# Antibody interface changes against a Myxococcota DUF2218 protein

The surface covered by the binder combined helical segments, neighboring strands and short loops, with exposed arginines flanking a hydrophobic patch. It belonged to a DUF2218 domain-containing protein from Myxococcota, and the binder was an antibody Fv. All structures and binding effects described here came from computation rather than experiment.

Target sequence: MQQAIIRYAGSYRYDHRAALDRALAVAREQIDLEDDLATLGGGWMRCFVMRGTTVTIELAIPAVAELRFAAAEVFETLSRTAIDGLVEGKIGEQYVDYYPAGADD

Starting design: VH: QVQLQQSGPELVKPGASVKMSCKASGYTFTDYDIGWVKQRTGQGLEWIGEINPFLGMAYYNEKFKDKATLTADKSSNTAYMQLSSLTSEDSAVYFCARIDVDNGDAFDYWGQGTTVTVSS VL: DIELTQSPASLSASVGETVTITCRASGNIKGDLAWYQQKQGKSPQLLVYKASTLADGVPSRFSGSGSGTQYSLKINSLQPEDFGSYYCQHTHTILIVTFGGGTKLEIK

Predicted starting complex, target first:
Amino acid sequence: MQQAIIRYAGSYRYDHRAALDRALAVAREQIDLEDDLATLGGGWMRCFVMRGTTVTIELAIPAVAELRFAAAEVFETLSRTAIDGLVEGKIGEQYVDYYPAGADD
Amino acid sequence: QVQLQQSGPELVKPGASVKMSCKASGYTFTDYDIGWVKQRTGQGLEWIGEINPFLGMAYYNEKFKDKATLTADKSSNTAYMQLSSLTSEDSAVYFCARIDVDNGDAFDYWGQGTTVTVSS
Amino acid sequence: DIELTQSPASLSASVGETVTITCRASGNIKGDLAWYQQKQGKSPQLLVYKASTLADGVPSRFSGSGSGTQYSLKINSLQPEDFGSYYCQHTHTILIVTFGGGTKLEIK
């Protein structure tokens, strides 16, 4: 049986350019430290697309603990300073992860 | 005195690649995106893509994703565009422009253009 | 994808006249529209952004207006330096920047 895939999709909007830049710079550091995540789906720029002060996410990873933990750290970092938005994780049609803007742990 | 100074004209053969530059001055380079626009003789403006020089991240019009590569060098305040596998369809003037992402995404300052001529 | 349709495609006018150029969007762009002037052989220059805000240094004889899908650039009392091409641009849609086809303004 092949490993289940968790698919993250959504977006975050930031108050201004510097806030988006700072959030993504920190998140990229975390992705680089979790090498397996950085190589999936053709890398960072394919999965995280920015325009204006919004970043849009489409990321698919194997649903394994190490990769889900890395994704959680990325989305918690991005969501913390976002003023609007949400990223959700799904396995099939079942929602399993939820990262709304402004969420604190 | 925001300025974007582009590299000079290029005469190139089909199948070759060309890399042009856009040197920024008069502002903090990493605070604004640099956009790239194509204009063929007698035609309108086409958006190619843009780059965030702080993050080094670029994104492209789907039409140009296999044609153009955008990069930026923070140490020299210079953005670059490389065009690959040139054909006569790529003969055009190419502009860079500064994008104020905090103020309506306007292209508020433009370079003078780089003319690329692809001839057999 | 949002398409922008400019009209007219070309326009002849005399110095001192008032002209209006229109830009129609295929969907609501919520005022995220800019206007550019391009003189023959030169790069474009920003005139108006966010539909109606005049860029720094642009003469007050230029004005932008509109909302939803309909936008206009008005040039009062044309001057010799106003002849050239005009482009609208929308910036609202993530990942897509679209220019209108242009309006060529010629001296009569």

Heavy- and light-chain residues carry the prefixes H: and L:, target residues carry none, and numbering is sequential along each chain. Each trial was built on and compared with the reference, the best design up to that point, initially the starting design.

## 1. H:F54I and L:T91W

H:F54, in CDR-H2, rested against helical D21, while L:T91, in CDR-L3, grazed R51. Together, H:F54I and L:T91W were predicted to diminish binding greatly. No reliable bound arrangement emerged, and the effects of the two changes could not be separated.

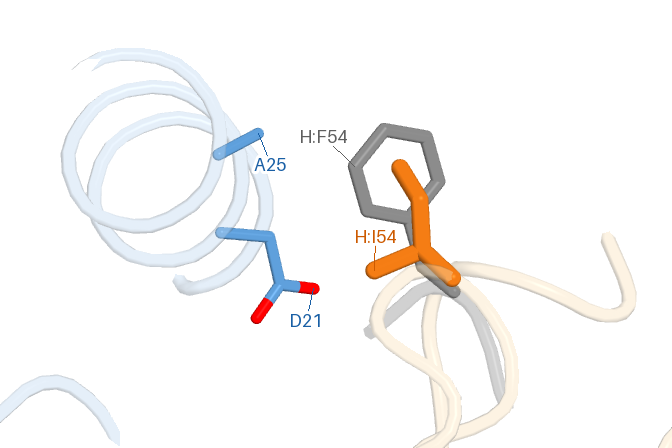
H:F54I near D21 and A25, with the old side chain gray, the new one orange and target residues blue. Throughout, dashed lines are the polar contacts of just the one model drawn; some don't hold up in repeat predictions, and the text doesn't count them.

## 2. H:D102Y

H:D102Y altered a CDR-H3 aspartate that touched H16 and R17 and hydrogen-bonded to the R17 backbone. Predicted binding was much weaker. The complex had no settled geometry; tyrosine probably could not replace a compact hydrogen-bond acceptor at the start of the helix.

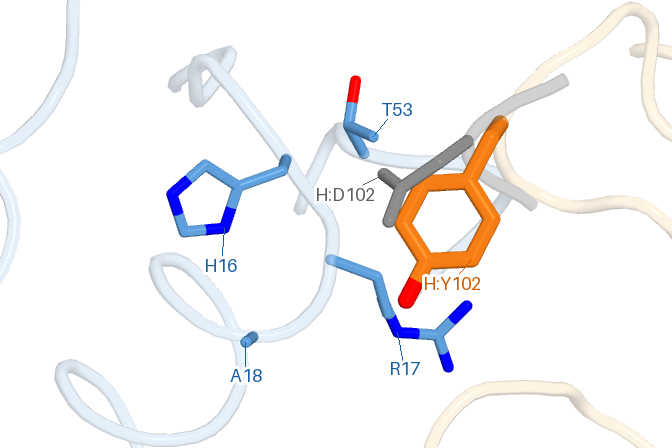
H:D102Y near H16, R17, A18 and T53.

## 3. H:L55Y

H:L55, in CDR-H2, lay against L24, A25 and M50, with a backbone hydrogen bond to R28. H:L55Y was computed to be highly unfavorable. Its placement was uncertain, but a flat ring may fit this hydrophobic patch less well than branched leucine.

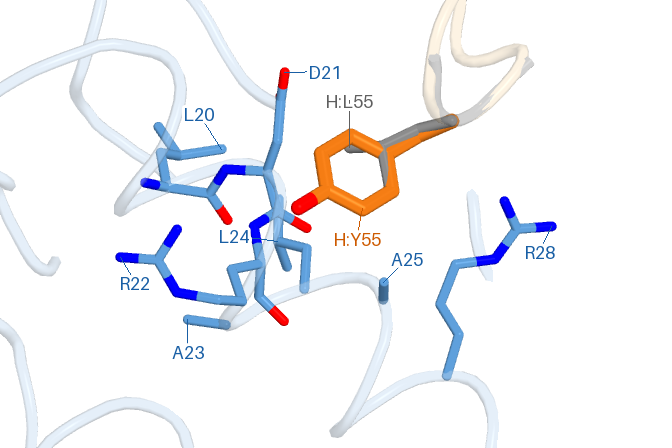
H:L55Y near D21, L24, A25 and R28, with the variant superimposed on the earlier design's pose.

## 4. H:F54K and H:A58V

H:F54K replaced the ring beside D21, and H:A58V enlarged a residue that brushed M45. The variant was predicted to bind far worse. No dependable complex was obtained, so there was no evidence that lysine could pair with D21.

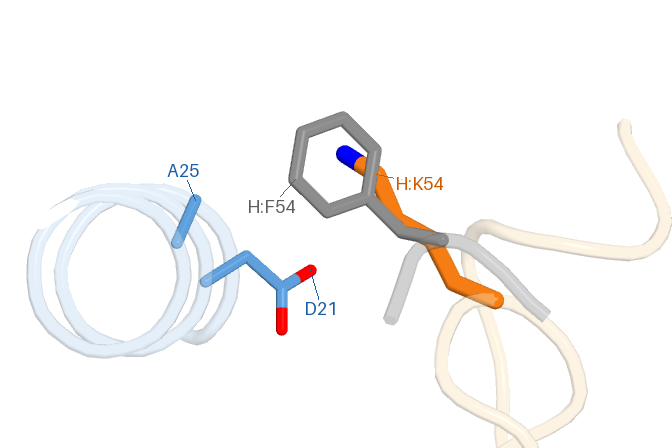
H:F54K near D21 and A25.

## 5. H:D33G and H:N52Y

H:D33, in CDR-H1, formed a salt bridge with R17; H:N52, in CDR-H2, hydrogen-bonded to R17 and D21 and touched M50. With H:D33G and H:N52Y, predicted binding fell sharply. The docking became uncertain, plausibly because R17 lost both polar partners at once.

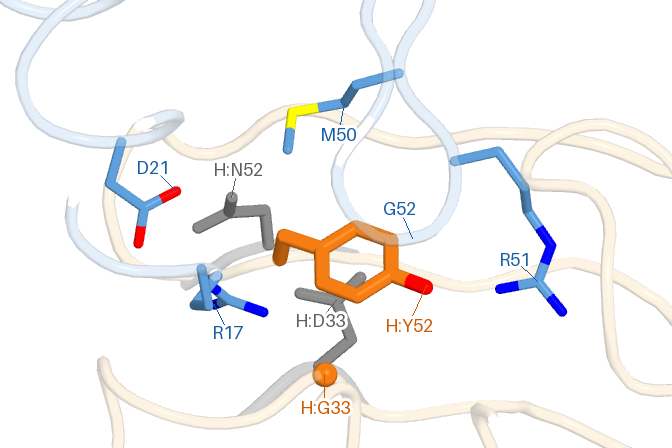
H:N52Y and H:D33G near R17, D21 and M50, with the variant superimposed on the earlier design's pose.

## 6. H:N52D and L:K30N

H:N52D put a charge on the hydrogen-bonding partner of R17 and D21, while L:K30N altered a CDR-L1 residue without steady target contact. The pair was predicted to boost binding greatly and became the reference. H:D52 formed a salt bridge with R17 and still touched M50, whereas L:N30 remained unengaged. The added attraction probably outweighed repulsion from nearby D21, although neither change was tested alone.

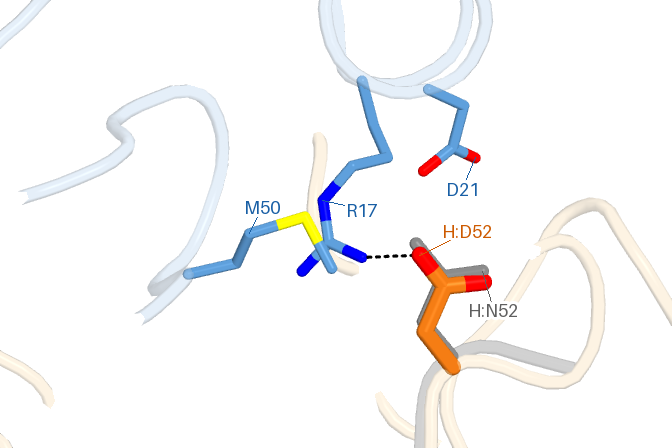
H:N52D near R17, D21 and M50.

## 7. H:D52N and H:A106Y

H:D52N restored asparagine in place of that salt-bridging aspartate, and H:A106Y changed a CDR-H3 position with no steady contact. Predicted binding was far weaker. H:N52 hydrogen-bonded to D21 and touched M50 but no longer engaged R17; H:Y106 found no lasting partner. This supported a role for charge at H:52, though an indirect effect of the tyrosine remained possible.

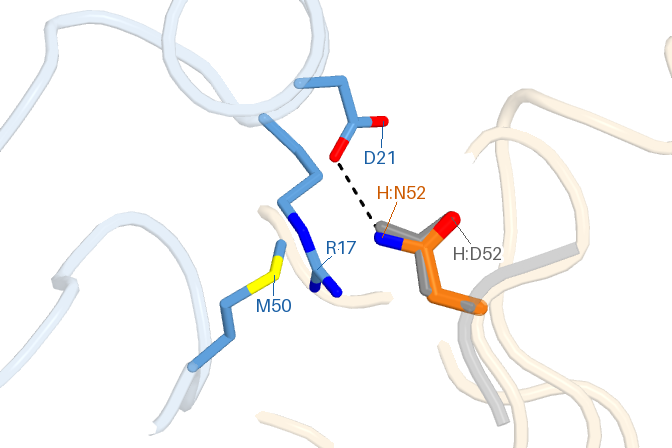
H:D52N near R17, D21 and M50.

## 8. H:Y59L and L:I94P

H:Y59, in CDR-H2, covered M45, V49 and M50 and hydrogen-bonded to the F48 backbone; L:I94, in CDR-L3, only skimmed R51. The design with H:Y59L and L:I94P was predicted to bind better, and both were carried forward. H:L59 retained only V49 and H:D52 lost M50, but the L:P94 backbone gained a hydrogen bond to R51. Proline may have stiffened the loop in a useful shape, although the credit could not be divided.

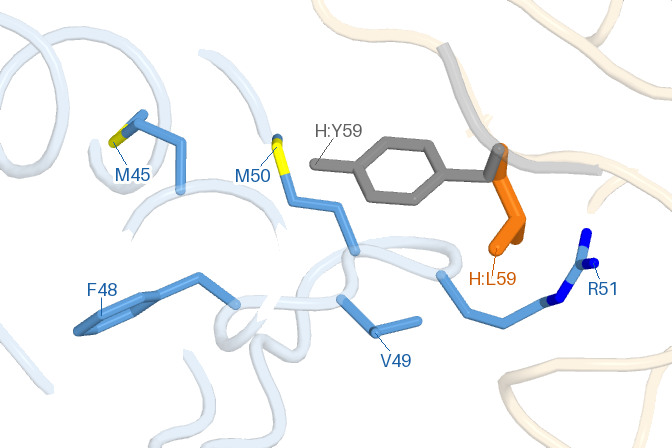
H:Y59L near M45, F48, V49, M50 and R51.

## 9. H:D102S and L:P94Y

H:D102S shortened the residue touching H16 and bonded to the R17 backbone, while L:P94Y replaced the proline bonded to R51. The combination was computed to be strongly unfavorable. H:S102 only grazed R17 and T53, and L:Y94 had no steady contact. R51 gained contacts with H:L59, H:D105 and L:T91, which apparently did not compensate for the lost hydrogen bonds.

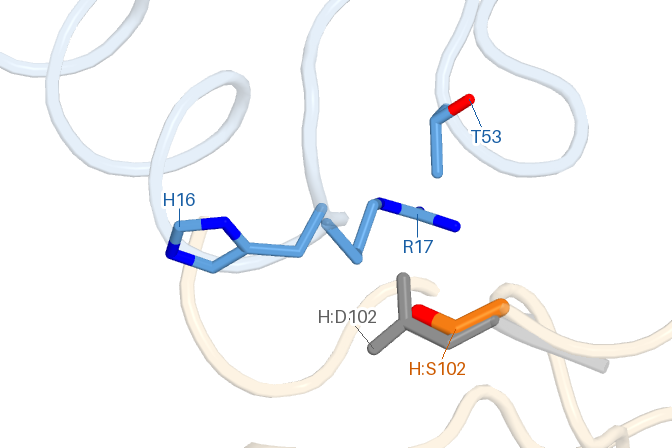
H:D102S near H16, R17 and T53.

## 10. L:I96D

L:I96D placed an acid at a CDR-L3 position that had scarcely reached R51. Predicted binding was stronger, and this design became the reference. L:D96 made no steady target contact, but H:D52 regained M50 and L:P94 settled against R51. The benefit seemed indirect, perhaps reflecting loop shape or longer-range attraction to the arginine.

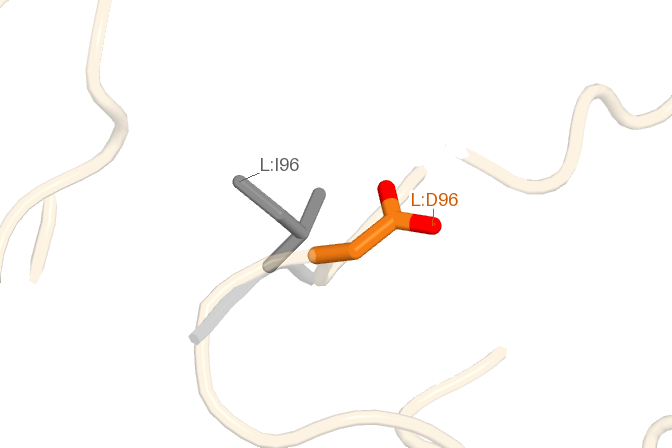
L:I96D, with no target residue close enough to be drawn.

## 11. H:M57S and L:T91P

H:M57, in CDR-H2, spanned L24, M45 and M50, while L:T91 lay at the fringe of R51. H:M57S with L:T91P was predicted to diminish binding substantially. Serine only brushed M50, and proline remained marginal to R51. H:L55 lost D21, and the hydrogen bonds from H:D105 to G52 and L:P94 to R51 disappeared. Serine was probably too small and polar for the patch, though proline may also have distorted CDR-L3.

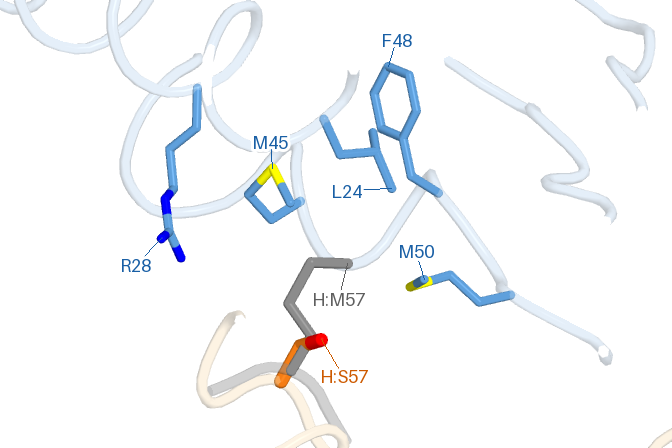
H:M57S near L24, R28, M45, F48 and M50.

## 12. H:D102Y and H:D105P

H:D102Y and H:D105P replaced CDR-H3 aspartates, the first bonded to the R17 backbone and the second to the R51 side chain and G52 backbone. The variant was predicted to bind much worse. Tyrosine still touched H16 and R17, proline touched R51, and H:M57 gained W44, but the aspartates' polar bonds were gone. Simple contact seemed a poor substitute for them.

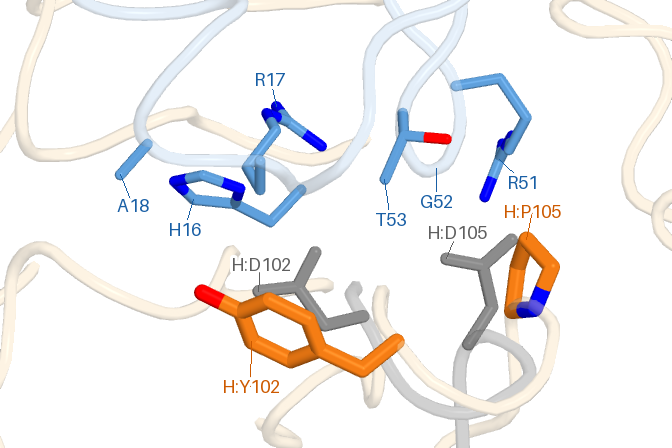
H:D102Y and H:D105P near H16, R17, R51 and G52.

## 13. H:L55F

H:L55F exchanged the leucine against D21, L24, A25 and M50 for an aromatic ring. A large loss of binding was predicted. Phenylalanine kept those neighbors and touched R28, but lost the backbone hydrogen bond to it. H:D52, H:M57 and L:L95 also parted from M50, L24 and V49, respectively, suggesting that the ring displaced the surrounding interface.

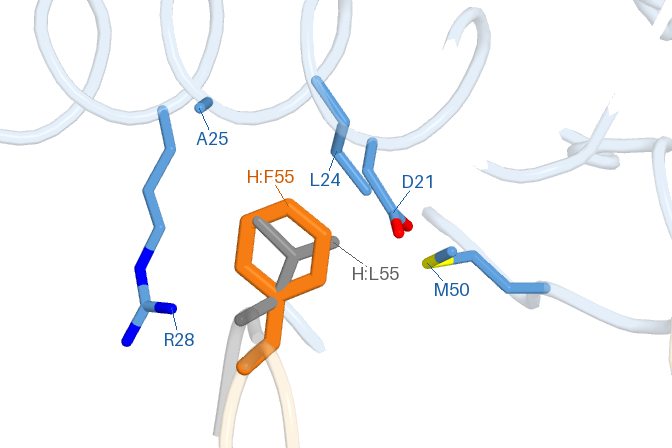
H:L55F near D21, L24, A25, R28 and M50.

## 14. H:D33W

H:D33W substituted tryptophan for an aspartate salt-bridged to R17. This was computed to be very unfavorable. No credible bound geometry was found; lost charge, added bulk or both could have been responsible.

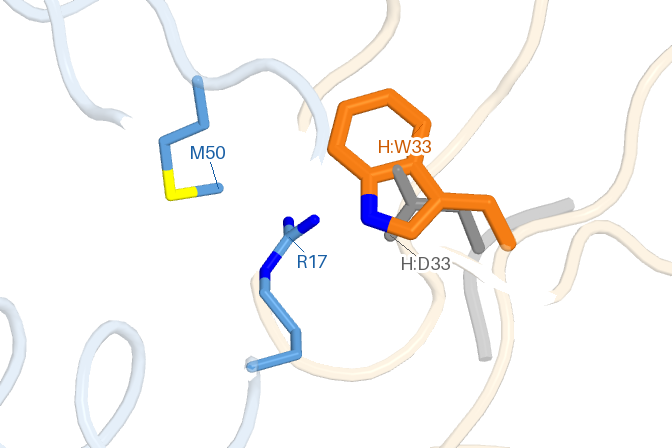
H:D33W near R17 and M50.

## 15. H:D33L and H:D105E

H:D33L neutralized the same partner of R17, and H:D105E lengthened the acid bonded to R51 and G52. Predicted binding was again much weaker. Leucine merely lay against R17, while glutamate kept the R51 salt bridge but lost the G52 hydrogen bond. H:L59 gained R51, but packing by H:D52, L:P94 and L:L95 was lost. Both the charge at H:33 and the length at H:105 may have mattered.

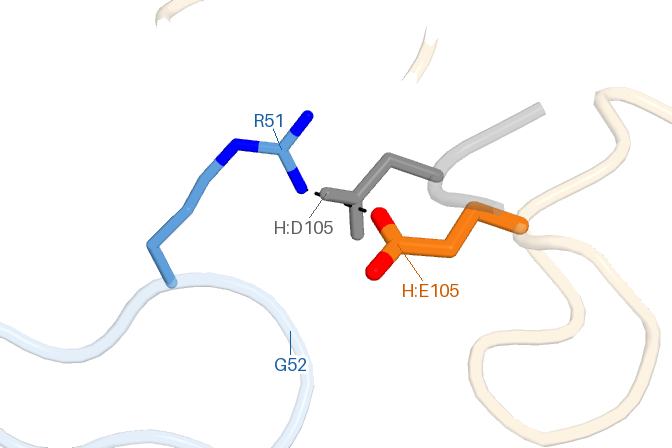
H:D105E near R51 and G52.

## 16. H:D102F

H:D102F made the residue beside H16 and R17 fully nonpolar. The change was predicted to diminish binding severely. Phenylalanine only skimmed R17, while H:D52 lost M50 and L:L95 lost V49. Like tyrosine and serine, it did not reproduce the hydrogen bond to the R17 backbone, a plausible common cause.

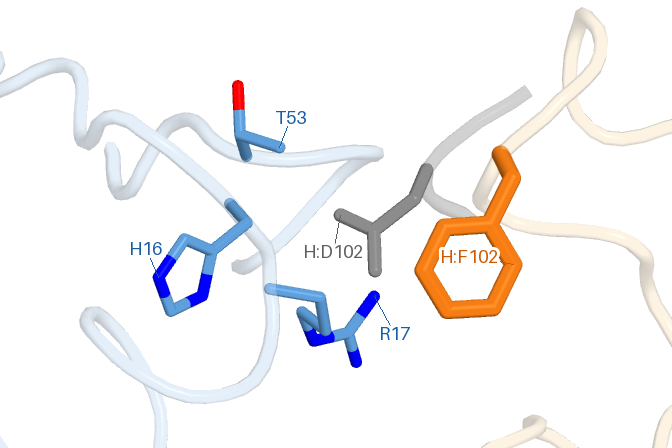
H:D102F near H16, R17 and T53.

## 17. H:L55H and L:L95M

H:L55H altered the leucine on the helix and M50, and L:L95M the CDR-L3 leucine against V49. This pair was predicted to bind far worse. Histidine kept only D21 and M50, and methionine just brushed V49 and R51. H:L59 gained R51, but H:M57 left L24 and H:D52 moved away from D21 and M50. A ring again appeared ill-suited to H:55, although methionine may have contributed.

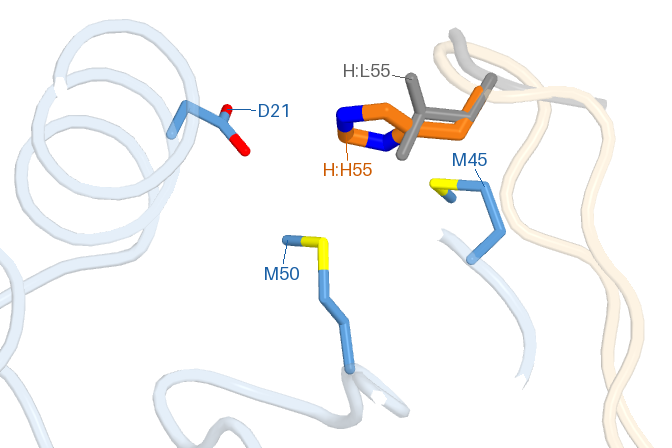
H:L55H near D21, M45 and M50, with the previous binder superimposed on the new pose.

## The final design and the target's preferences

The best design was that of trial 10, carrying H:N52D, H:Y59L, L:K30N, L:I94P and L:I96D. Its predicted binding was far stronger than that of the starting design, and its modelled interface was well defined.

Final design: VH: QVQLQQSGPELVKPGASVKMSCKASGYTFTDYDIGWVKQRTGQGLEWIGEIDPFLGMALYNEKFKDKATLTADKSSNTAYMQLSSLTSEDSAVYFCARIDVDNGDAFDYWGQGTTVTVSS VL: DIELTQSPASLSASVGETVTITCRASGNINGDLAWYQQKQGKSPQLLVYKASTLADGVPSRFSGSGSGTQYSLKINSLQPEDFGSYYCQHTHTPLDVTFGGGTKLEIK

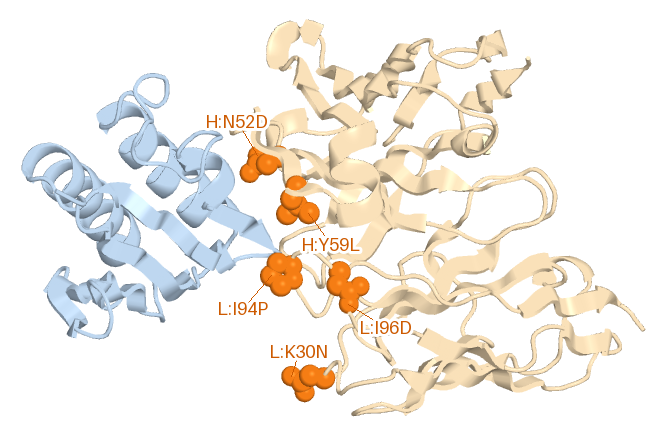
The final complex, with the target pale blue, the binder pale orange and side chains differing from the start shown as orange spheres.

The predictions favored acidic side chains around the arginines. R17 was held by salt bridges from H:D33 and H:D52 and a hydrogen bond from H:D102 to its backbone. R51 paired with H:E50, which was never varied, and with H:D105, whose short side chain also suited G52. In CDR-L3, the favored design placed L:P94 against R51 and an aspartate at L:96, outside direct contact.

For the hydrophobic surface, the predictions favored non-aromatic, nonpolar side chains: H:L55 on L24, A25 and M50, H:M57 on L24, M45 and M50, and L:L95 on V49. They disfavored rings at H:55 and H:102 and variants that removed the acids around R17. Evidence for keeping H:F54, H:M57, H:D105 and L:L95 was less direct, since each was replaced only alongside another change.